A phenylalanine, flanked by leucines and two tyrosines, marks a largely helical site on the retrotransposon gag domain-containing protein of Serpula lacrymans var. lacrymans, the target of this 72-residue minibinder. All structures and outcomes here are computed predictions, plausible but untested by experiment.

Target sequence, possibly a single domain: MSNAAASKPTKFGQIVSFDGMPDQANRWILSAKAYFDINDTIYDLDKKKVFEALSHMEEGAALAWKETKLTEYTGLGKYPKWADFKTDFNGTFITANIKGRKEERGKKVEEANHPQQYN

Starting binder: SPPIPEETLEDMEFPIKAFKWLLKRGKEKHPAEIARLIRRNEELLKAAKKGDKAAVEEFDRIRVEINRLLAQ

Structure prediction before any mutation:
């Protein structure tokens, strides 16, 4: 049996809870984006994506971040575009390693010694 | 003047949901007043859905007041 043309990933399940652990953050936000892209007839507005993602933030640092973002958005009187939400999320949980904030200088030195990674 | 865009009306729902969640989370000094203002914003959203552009402006004024009370 030839399936070699394309091996499809398994269907995405619902978005799982995010508790703010940095080592899970990139996979979590990418899986949320993929879920919204597959279900784009439901998630046809950025506010729906943002609210759905926030609704899965019920524990840990993610809950605190949710509270901060809802306060910010109500202060602005609008929600961000999904792309801007992702950038903010990534800056908070992926590039701002909570464990390694004091090690950012060492991290920058390591990146300079190993500047190229695959895509 | 142009009709109120559907996206604008949907964006008015977000602060209502956010304020309700924040009210349940916080130790606000004025929970009854915040709750009343949220209910007024729900009614203003209904009016905006019927084309009342002044309701959109009043909704925004009340949003600012709710934020002020939440910050106390």
């Amino acid at each position: 049996m030839s399936n070699a043309a394309a091996s499809k990933p398994t269907k995405f399940g619902q978005i799982v809870s995010f508790d703010g652990m940095p080592d899970q953050a990139n996979r979590w936000i990418l899986s949320a984006k993929a879920y919204f892209d597959i279900n784009d007839t439901i998630y046809d507005l950025d506010k729906k994506k943002v609210f759905e993602a926030l609704s899965h933030m019920e524990e840990g640092a993610a809950l605190a971040w949710k509270e901060t973002k809802l306060t910010e958005y109500t202060g602005l009187g609008k929600y961000p575009k999904w792309a801007d939400f992702k950038t903010d999320f990534n800056g908070t949980f992926i590039t701002a390693n909570i464990k390694g904030r004091k090690e950012e200088r060492g991290k920058k030195v390591e990146e300079a010694n190993h500047p190229q990674q695959y895509n | 003047s142009p009709p109120i865009p559907e996206e604008t009306l949907e964006d008015m729902e977000f602060p209502i949901k956010a304020f309700k969640w924040l009210l349940k989370r916080g130790k606000e000094k004025h929970p009854a007043e915040i709750a009343r203002l949220i209910r007024r914003n729900e009614e203003l959203l209904k009016a905006a859905k019927k084309g009342d552009k002044a309701a959109v402006e009043e909704f925004d004024r009340i949003r600012v007041e709710i934020n002020r009370l939440l910050a106390q």

The binder lays helix 1 across the site, while helix 3 reaches the end of a target helix at Thr74 and Gly75. Each step is compared with the baseline, the best design so far.

## Step 1: Positions 19 and 21

What do F19S and W21N do in helix 1?

They give a far poorer predicted binder. In the baseline, Phe19 touches target Thr74, and Trp21 spans target Leu63, Lys66, Glu67 and Leu70. The variant cannot be placed reliably, probably because small polar side chains cover too little surface, though neither substitution can be blamed alone.

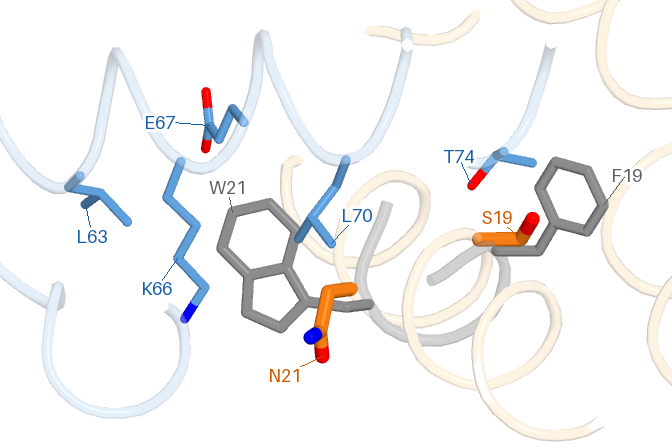
F19S and W21N, old side chains gray and new ones orange, with target Leu63, Leu70 and Thr74 in blue. The close-ups each come from a single predicted structure, whose polar contacts are dashed; the discussion ignores those that don't recur across predictions.

## Step 2: Positions 14 and 19

How do F14Q and F19M fare?

The result is a far poorer predicted binder, with no trustworthy placement. Phe14 ordinarily nestles among target Phe51, Leu70, Tyr73 and Tyr79, a hydrophobic cluster that probably suits glutamine badly. Replacing the ring beside target Thr74 may also contribute.

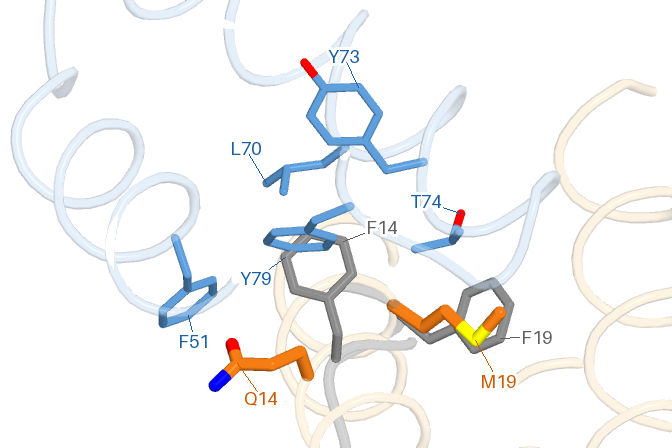
F14Q and F19M with target Phe51, Tyr73, Thr74 and Tyr79.

## Step 3: Position 10

Does removing a charge with E10N matter?

The variant is an equally good predicted binder, so the baseline stands. Glu10 rests against target Lys47, whereas Asn10 meets target Leu45, and binder Lys27 gains a salt bridge to target Glu67. These changes apparently balance.

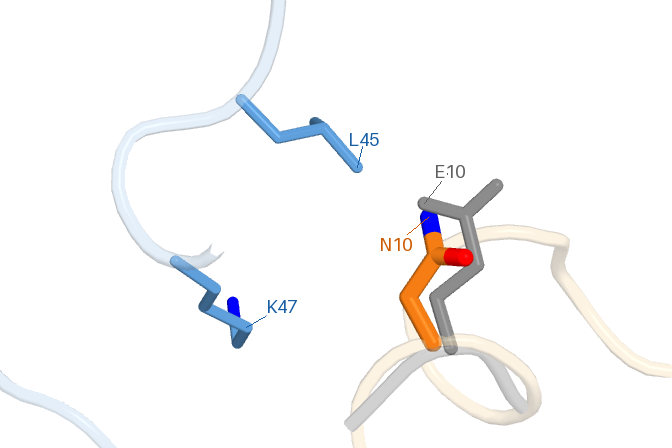
E10N with target Leu45 and Lys47.

## Step 4: Position 21

What follows when W21F exchanges one aromatic for another?

This is a much poorer predicted binder. Phe21 still reaches target Leu63, Lys66, Glu67 and Leu70, so the contacts do not explain the drop. Perhaps the larger indole covers them more fully.

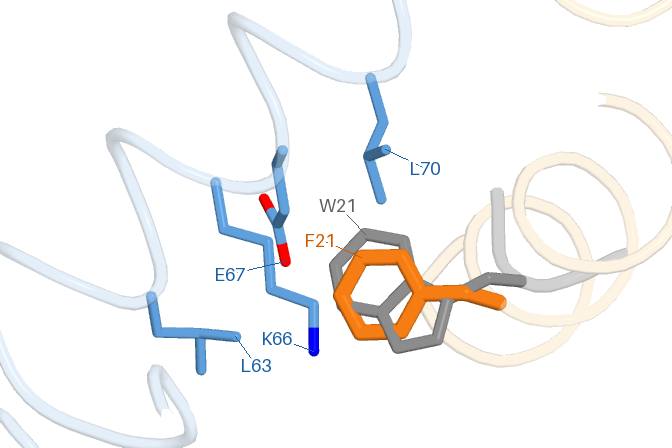
W21F with target Leu63, Lys66, Glu67 and Leu70.

## Step 5: Position 17

What does K17L do in helix 1?

It makes a poorer predicted binder. Lys17 has no consistent partner, while Leu17 touches target Phe51. That pairing looks chemically sensible and leaves the loss unexplained.

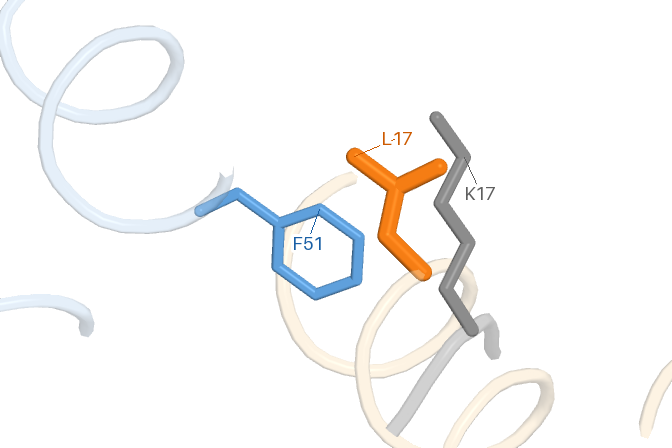
K17L with target Phe51.

## Step 6: Position 15

How does helix 1 respond to P15I?

The design becomes a far better predicted binder and the new baseline. Pro15 only grazes target Thr74, but Ile15 settles against it and target Gly77, while binder Asp11 gains contact with target Lys78. Isoleucine probably fills spare room, and removing proline may steady the helix by restoring a backbone NH.

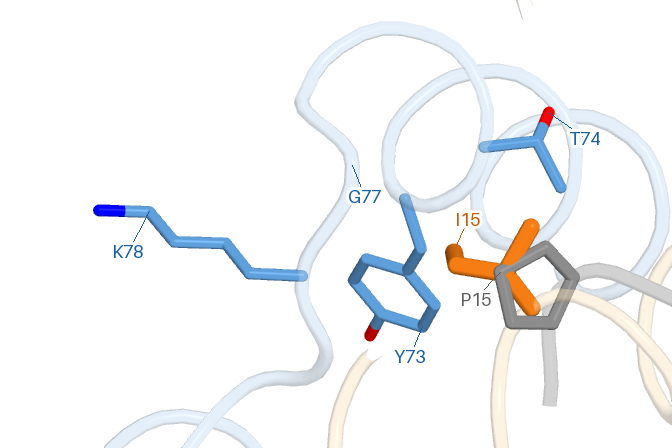
P15I with target Thr74, Gly77 and Lys78.

## Step 7: Positions 63 and 67

What happens with R63Y and N67H in helix 3?

A far poorer predicted binder results, without a dependable pose. In the baseline, Arg63 hydrogen-bonds to the backbone of target Thr74 and Gly75, and Asn67 to that threonine's backbone and side chain. Rigid rings may fit this helix end badly, though their separate effects are unknown.

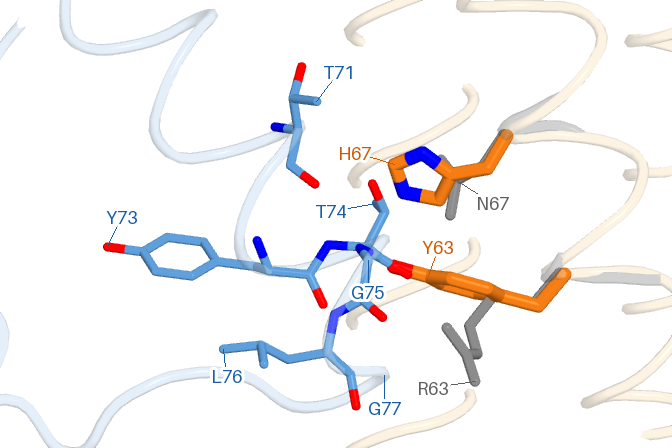
R63Y and N67H, overlaid on the earlier design's pose, with target Thr74, Gly75 and Gly77.

## Step 8: Positions 18 and 19

What comes of the beta-branched pair A18I and F19T?

The pair yields a poorer predicted binder. Ile18 keeps alanine's contact with target Leu70 and adds target Tyr73, while Thr19 stays on target Thr74. However, binder Asn67 trades its hydrogen bonds with that threonine for bonding to target Gly75, and binder Phe14 leaves target Lys47. Extra bulk at position 18 may displace its neighbours, but this is not isolated.

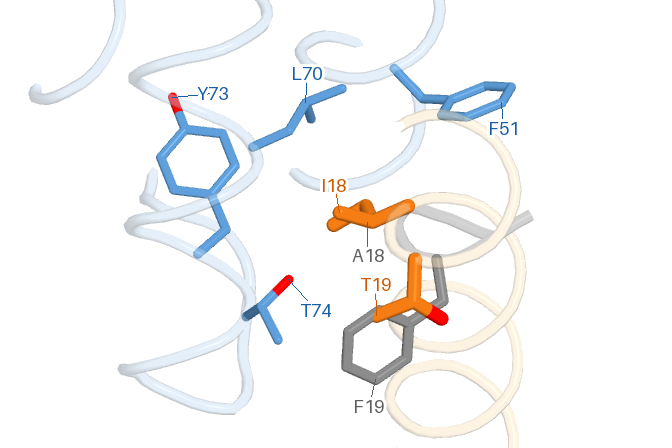
A18I and F19T with target Leu70, Tyr73 and Thr74.

## Step 9: Position 19

Does the hydroxyl added by F19Y count?

The variant is a comparable predicted binder and is not kept. Either ring lies against target Thr74, suggesting room for the hydroxyl. Binder Asn67 loses some contact with that threonine, while binder Arg25 gains some with target Glu67.

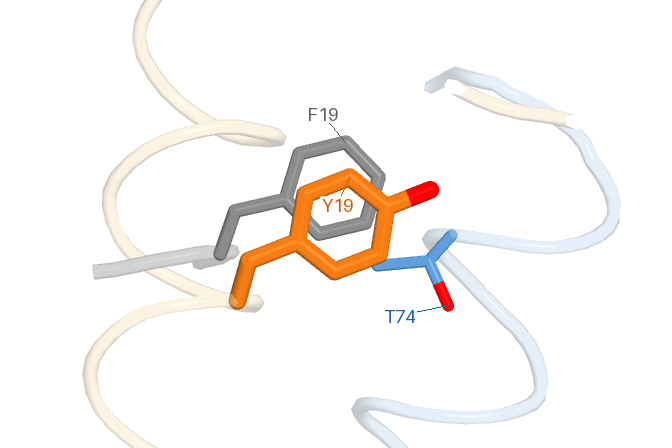
F19Y with target Thr74.

## Step 10: Positions 10 and 17

How do E10N and K17L behave together?

They make a better predicted binder, and both join Ile15 in the baseline. Where Glu10 simply touches target Lys47, Asn10 hydrogen-bonds to it and reaches target Tyr79. Lys17 by now contacts target Phe51, and leucine offers that ring a fully nonpolar partner. Neither substitution helped earlier, so the gain may depend on their pairing or on Ile15.

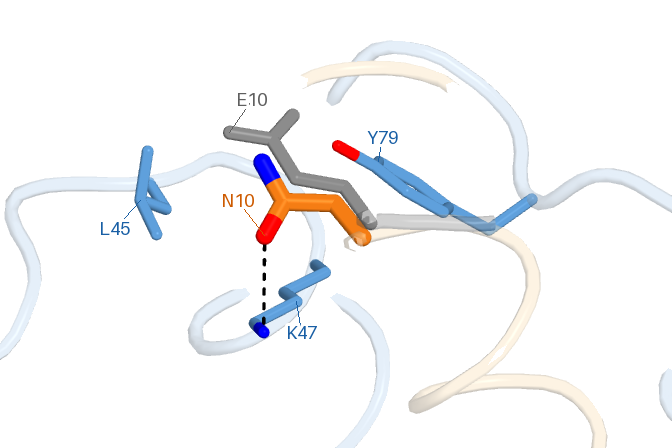
E10N with target Leu45, Lys47 and Tyr79.

## Step 11: Positions 11 and 67

What if D11G and N67A trim two polar side chains?

The design is about as good a predicted binder, and the baseline stays. Asp11 touches target Lys78 and hydrogen-bonds to the backbone of target Tyr79, which Gly11 scarcely brushes. Ala67 gives up the hydrogen bonds to target Thr74. These bonds seem dispensable, perhaps because water replaces them.

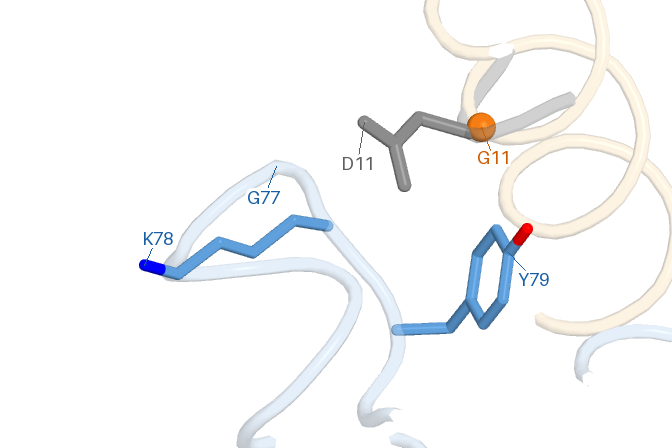
D11G with target Lys78 and Tyr79.

## Step 12: Positions 14 and 63

Where do two tyrosines, F14Y and R63Y, lead?

They lead to a far poorer predicted binder. Phe14 now contacts target Lys47, Val50, Phe51, Leu70, Tyr73 and Tyr79; of these, Tyr14 loses Val50, Leu70 and Tyr73. Tyr63 bonds to the backbone of target Gly75 but no longer to that of Thr74. A hydroxyl may be unwelcome in the hydrophobic pocket, although either substitution could be responsible.

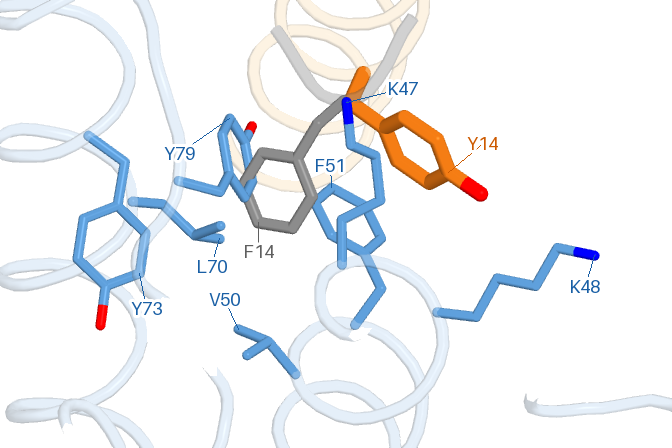
F14Y with target Val50, Phe51, Leu70, Tyr73 and Tyr79.

## Step 13: Position 22

What does a charge from L22R change in helix 1?

The variant is neither a better nor a poorer predicted binder, so Leu22 remains. Arg22 preserves the contact with target Leu70, probably through its aliphatic stem, reaches target Thr71 and hydrogen-bonds to target Thr74. Binder Asn67 loses its bond to that threonine's side chain, possibly cancelling any gain.

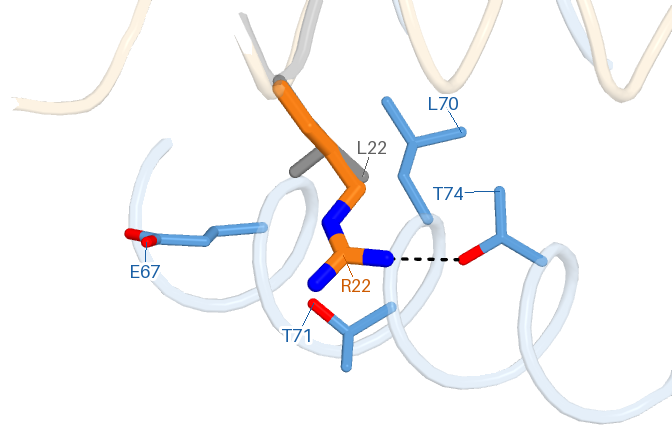
L22R with target Leu70, Thr71 and Thr74.

## Step 14: Position 63

How does R63M do on its own?

It produces a far poorer predicted binder. Met63 makes no lasting contact, forfeiting arginine's hydrogen bonds to target Thr74 and Gly75. The binder shifts, and its Asn10 and Asp11 lose hydrogen bonds too. Arginine probably anchors the pose by capping exposed carbonyls at the target's helix end, which methionine cannot do.

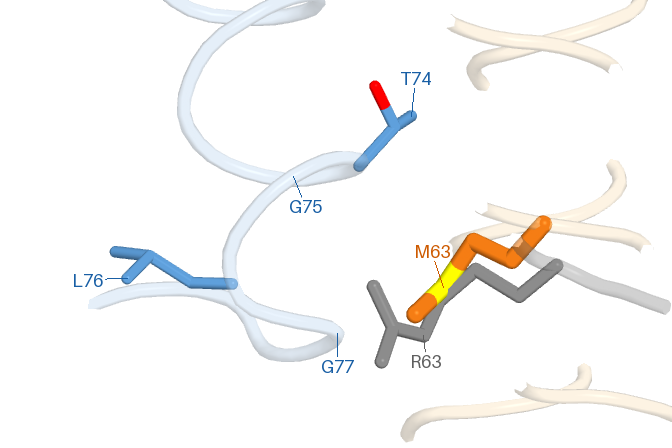
R63M with target Thr74, Gly75 and Gly77.

## Step 15: Positions 14 and 19

What about changing two rings with F14H and F19Y?

This gives a poorer predicted binder. Tyr19 stays on target Thr74. His14 keeps target Phe51 and Tyr79 and gains target Lys48, but loses target Lys47, Val50, Leu70 and Tyr73. Since F19Y alone was neutral earlier, the smaller, more polar imidazole is the likelier cause.

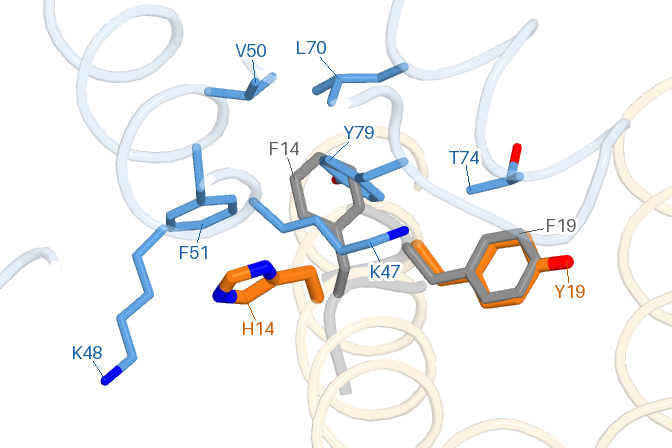
F14H and F19Y with target Phe51, Leu70, Thr74 and Tyr79.

## Step 16: Position 14

How does the aliphatic substitution F14I compare?

The variant is a much poorer predicted binder. Of phenylalanine's partners, Ile14 retains only target Lys47 and Tyr79, and binder Asn10 and Asp11 lose hydrogen bonds despite a new salt bridge from Asp11 to target Lys47. A short, beta-branched side chain apparently cannot fill the pocket.

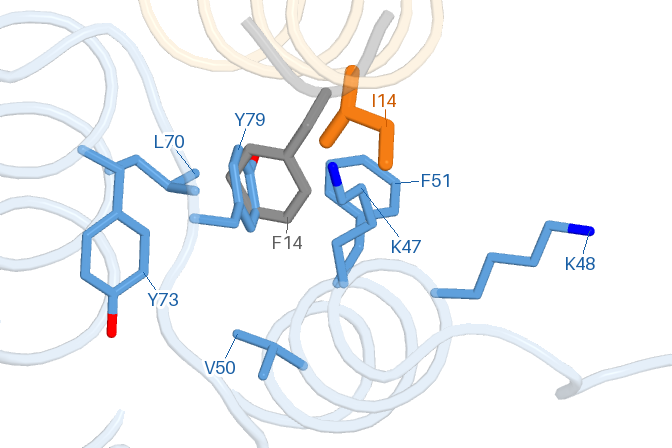
F14I with target Lys47, Phe51, Leu70 and Tyr79.

## Step 17: Position 14 again

And F14L, which branches farther from the backbone?

Leucine makes a poorer predicted binder, though less severely than isoleucine. It holds target Lys47, Phe51 and Tyr79 but misses target Val50, Leu70 and Tyr73. Hydrophobicity alone seems insufficient without the reach of a flat ring.

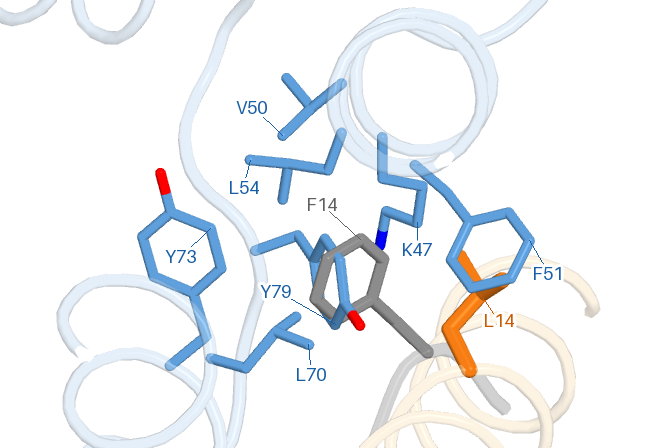
F14L with target Val50, Phe51, Leu70, Tyr73 and Tyr79.

## Step 18: Positions 17 and 63

What results from L17Y with R63K?

The outcome is a poorer predicted binder. Tyr17 touches target Phe51 as leucine does. Lys63 stays beside target Gly77 but lacks arginine's backbone hydrogen bonds, suggesting that charge cannot replace guanidinium geometry, although Tyr17 may share the blame.

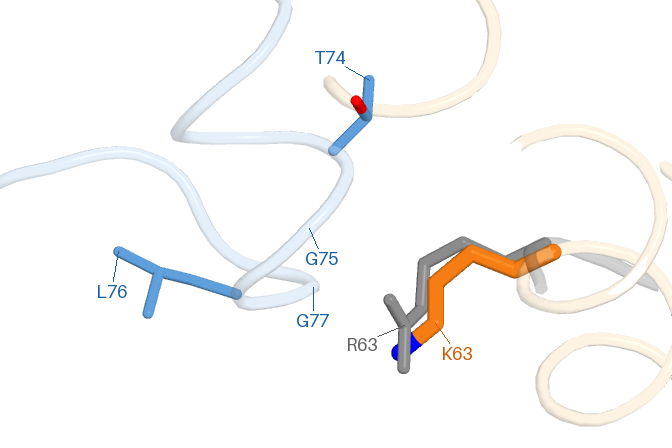
R63K with target Thr74, Gly75 and Gly77.

## What the target wants

The best design carries P15I, E10N and K17L and is a far better predicted binder than the start.

Final binder: SPPIPEETLNDMEFIILAFKWLLKRGKEKHPAEIARLIRRNEELLKAAKKGDKAAVEEFDRIRVEINRLLAQ

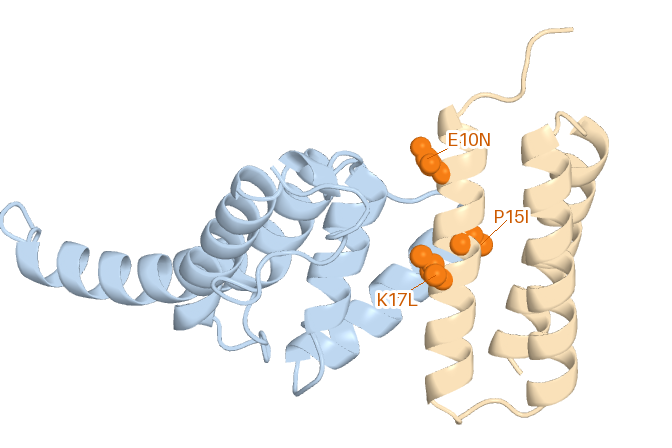
The final complex, target pale blue and binder pale orange, with side chains changed from the start as orange spheres.

The predictions favor three binder anchors: Phe14 in the pocket around target Phe51, Leu70, Tyr73 and Tyr79; Trp21 across target Leu63, Lys66, Glu67 and Leu70; and Arg63 bonding to the backbone of target Thr74 and Gly75. They also favor isoleucine over proline at binder position 15 and, alongside it, the pair Asn10 and Leu17, facing target Lys47 and Phe51.

Binder positions 11, 19, 22 and 67 look more forgiving, accepting Tyr19, Arg22, or Gly11 with Ala67. The predictions disfavor polar or aliphatic replacements for Phe14, a smaller side chain at 21, loss of the guanidinium at 63, and Ile18 combined with Thr19.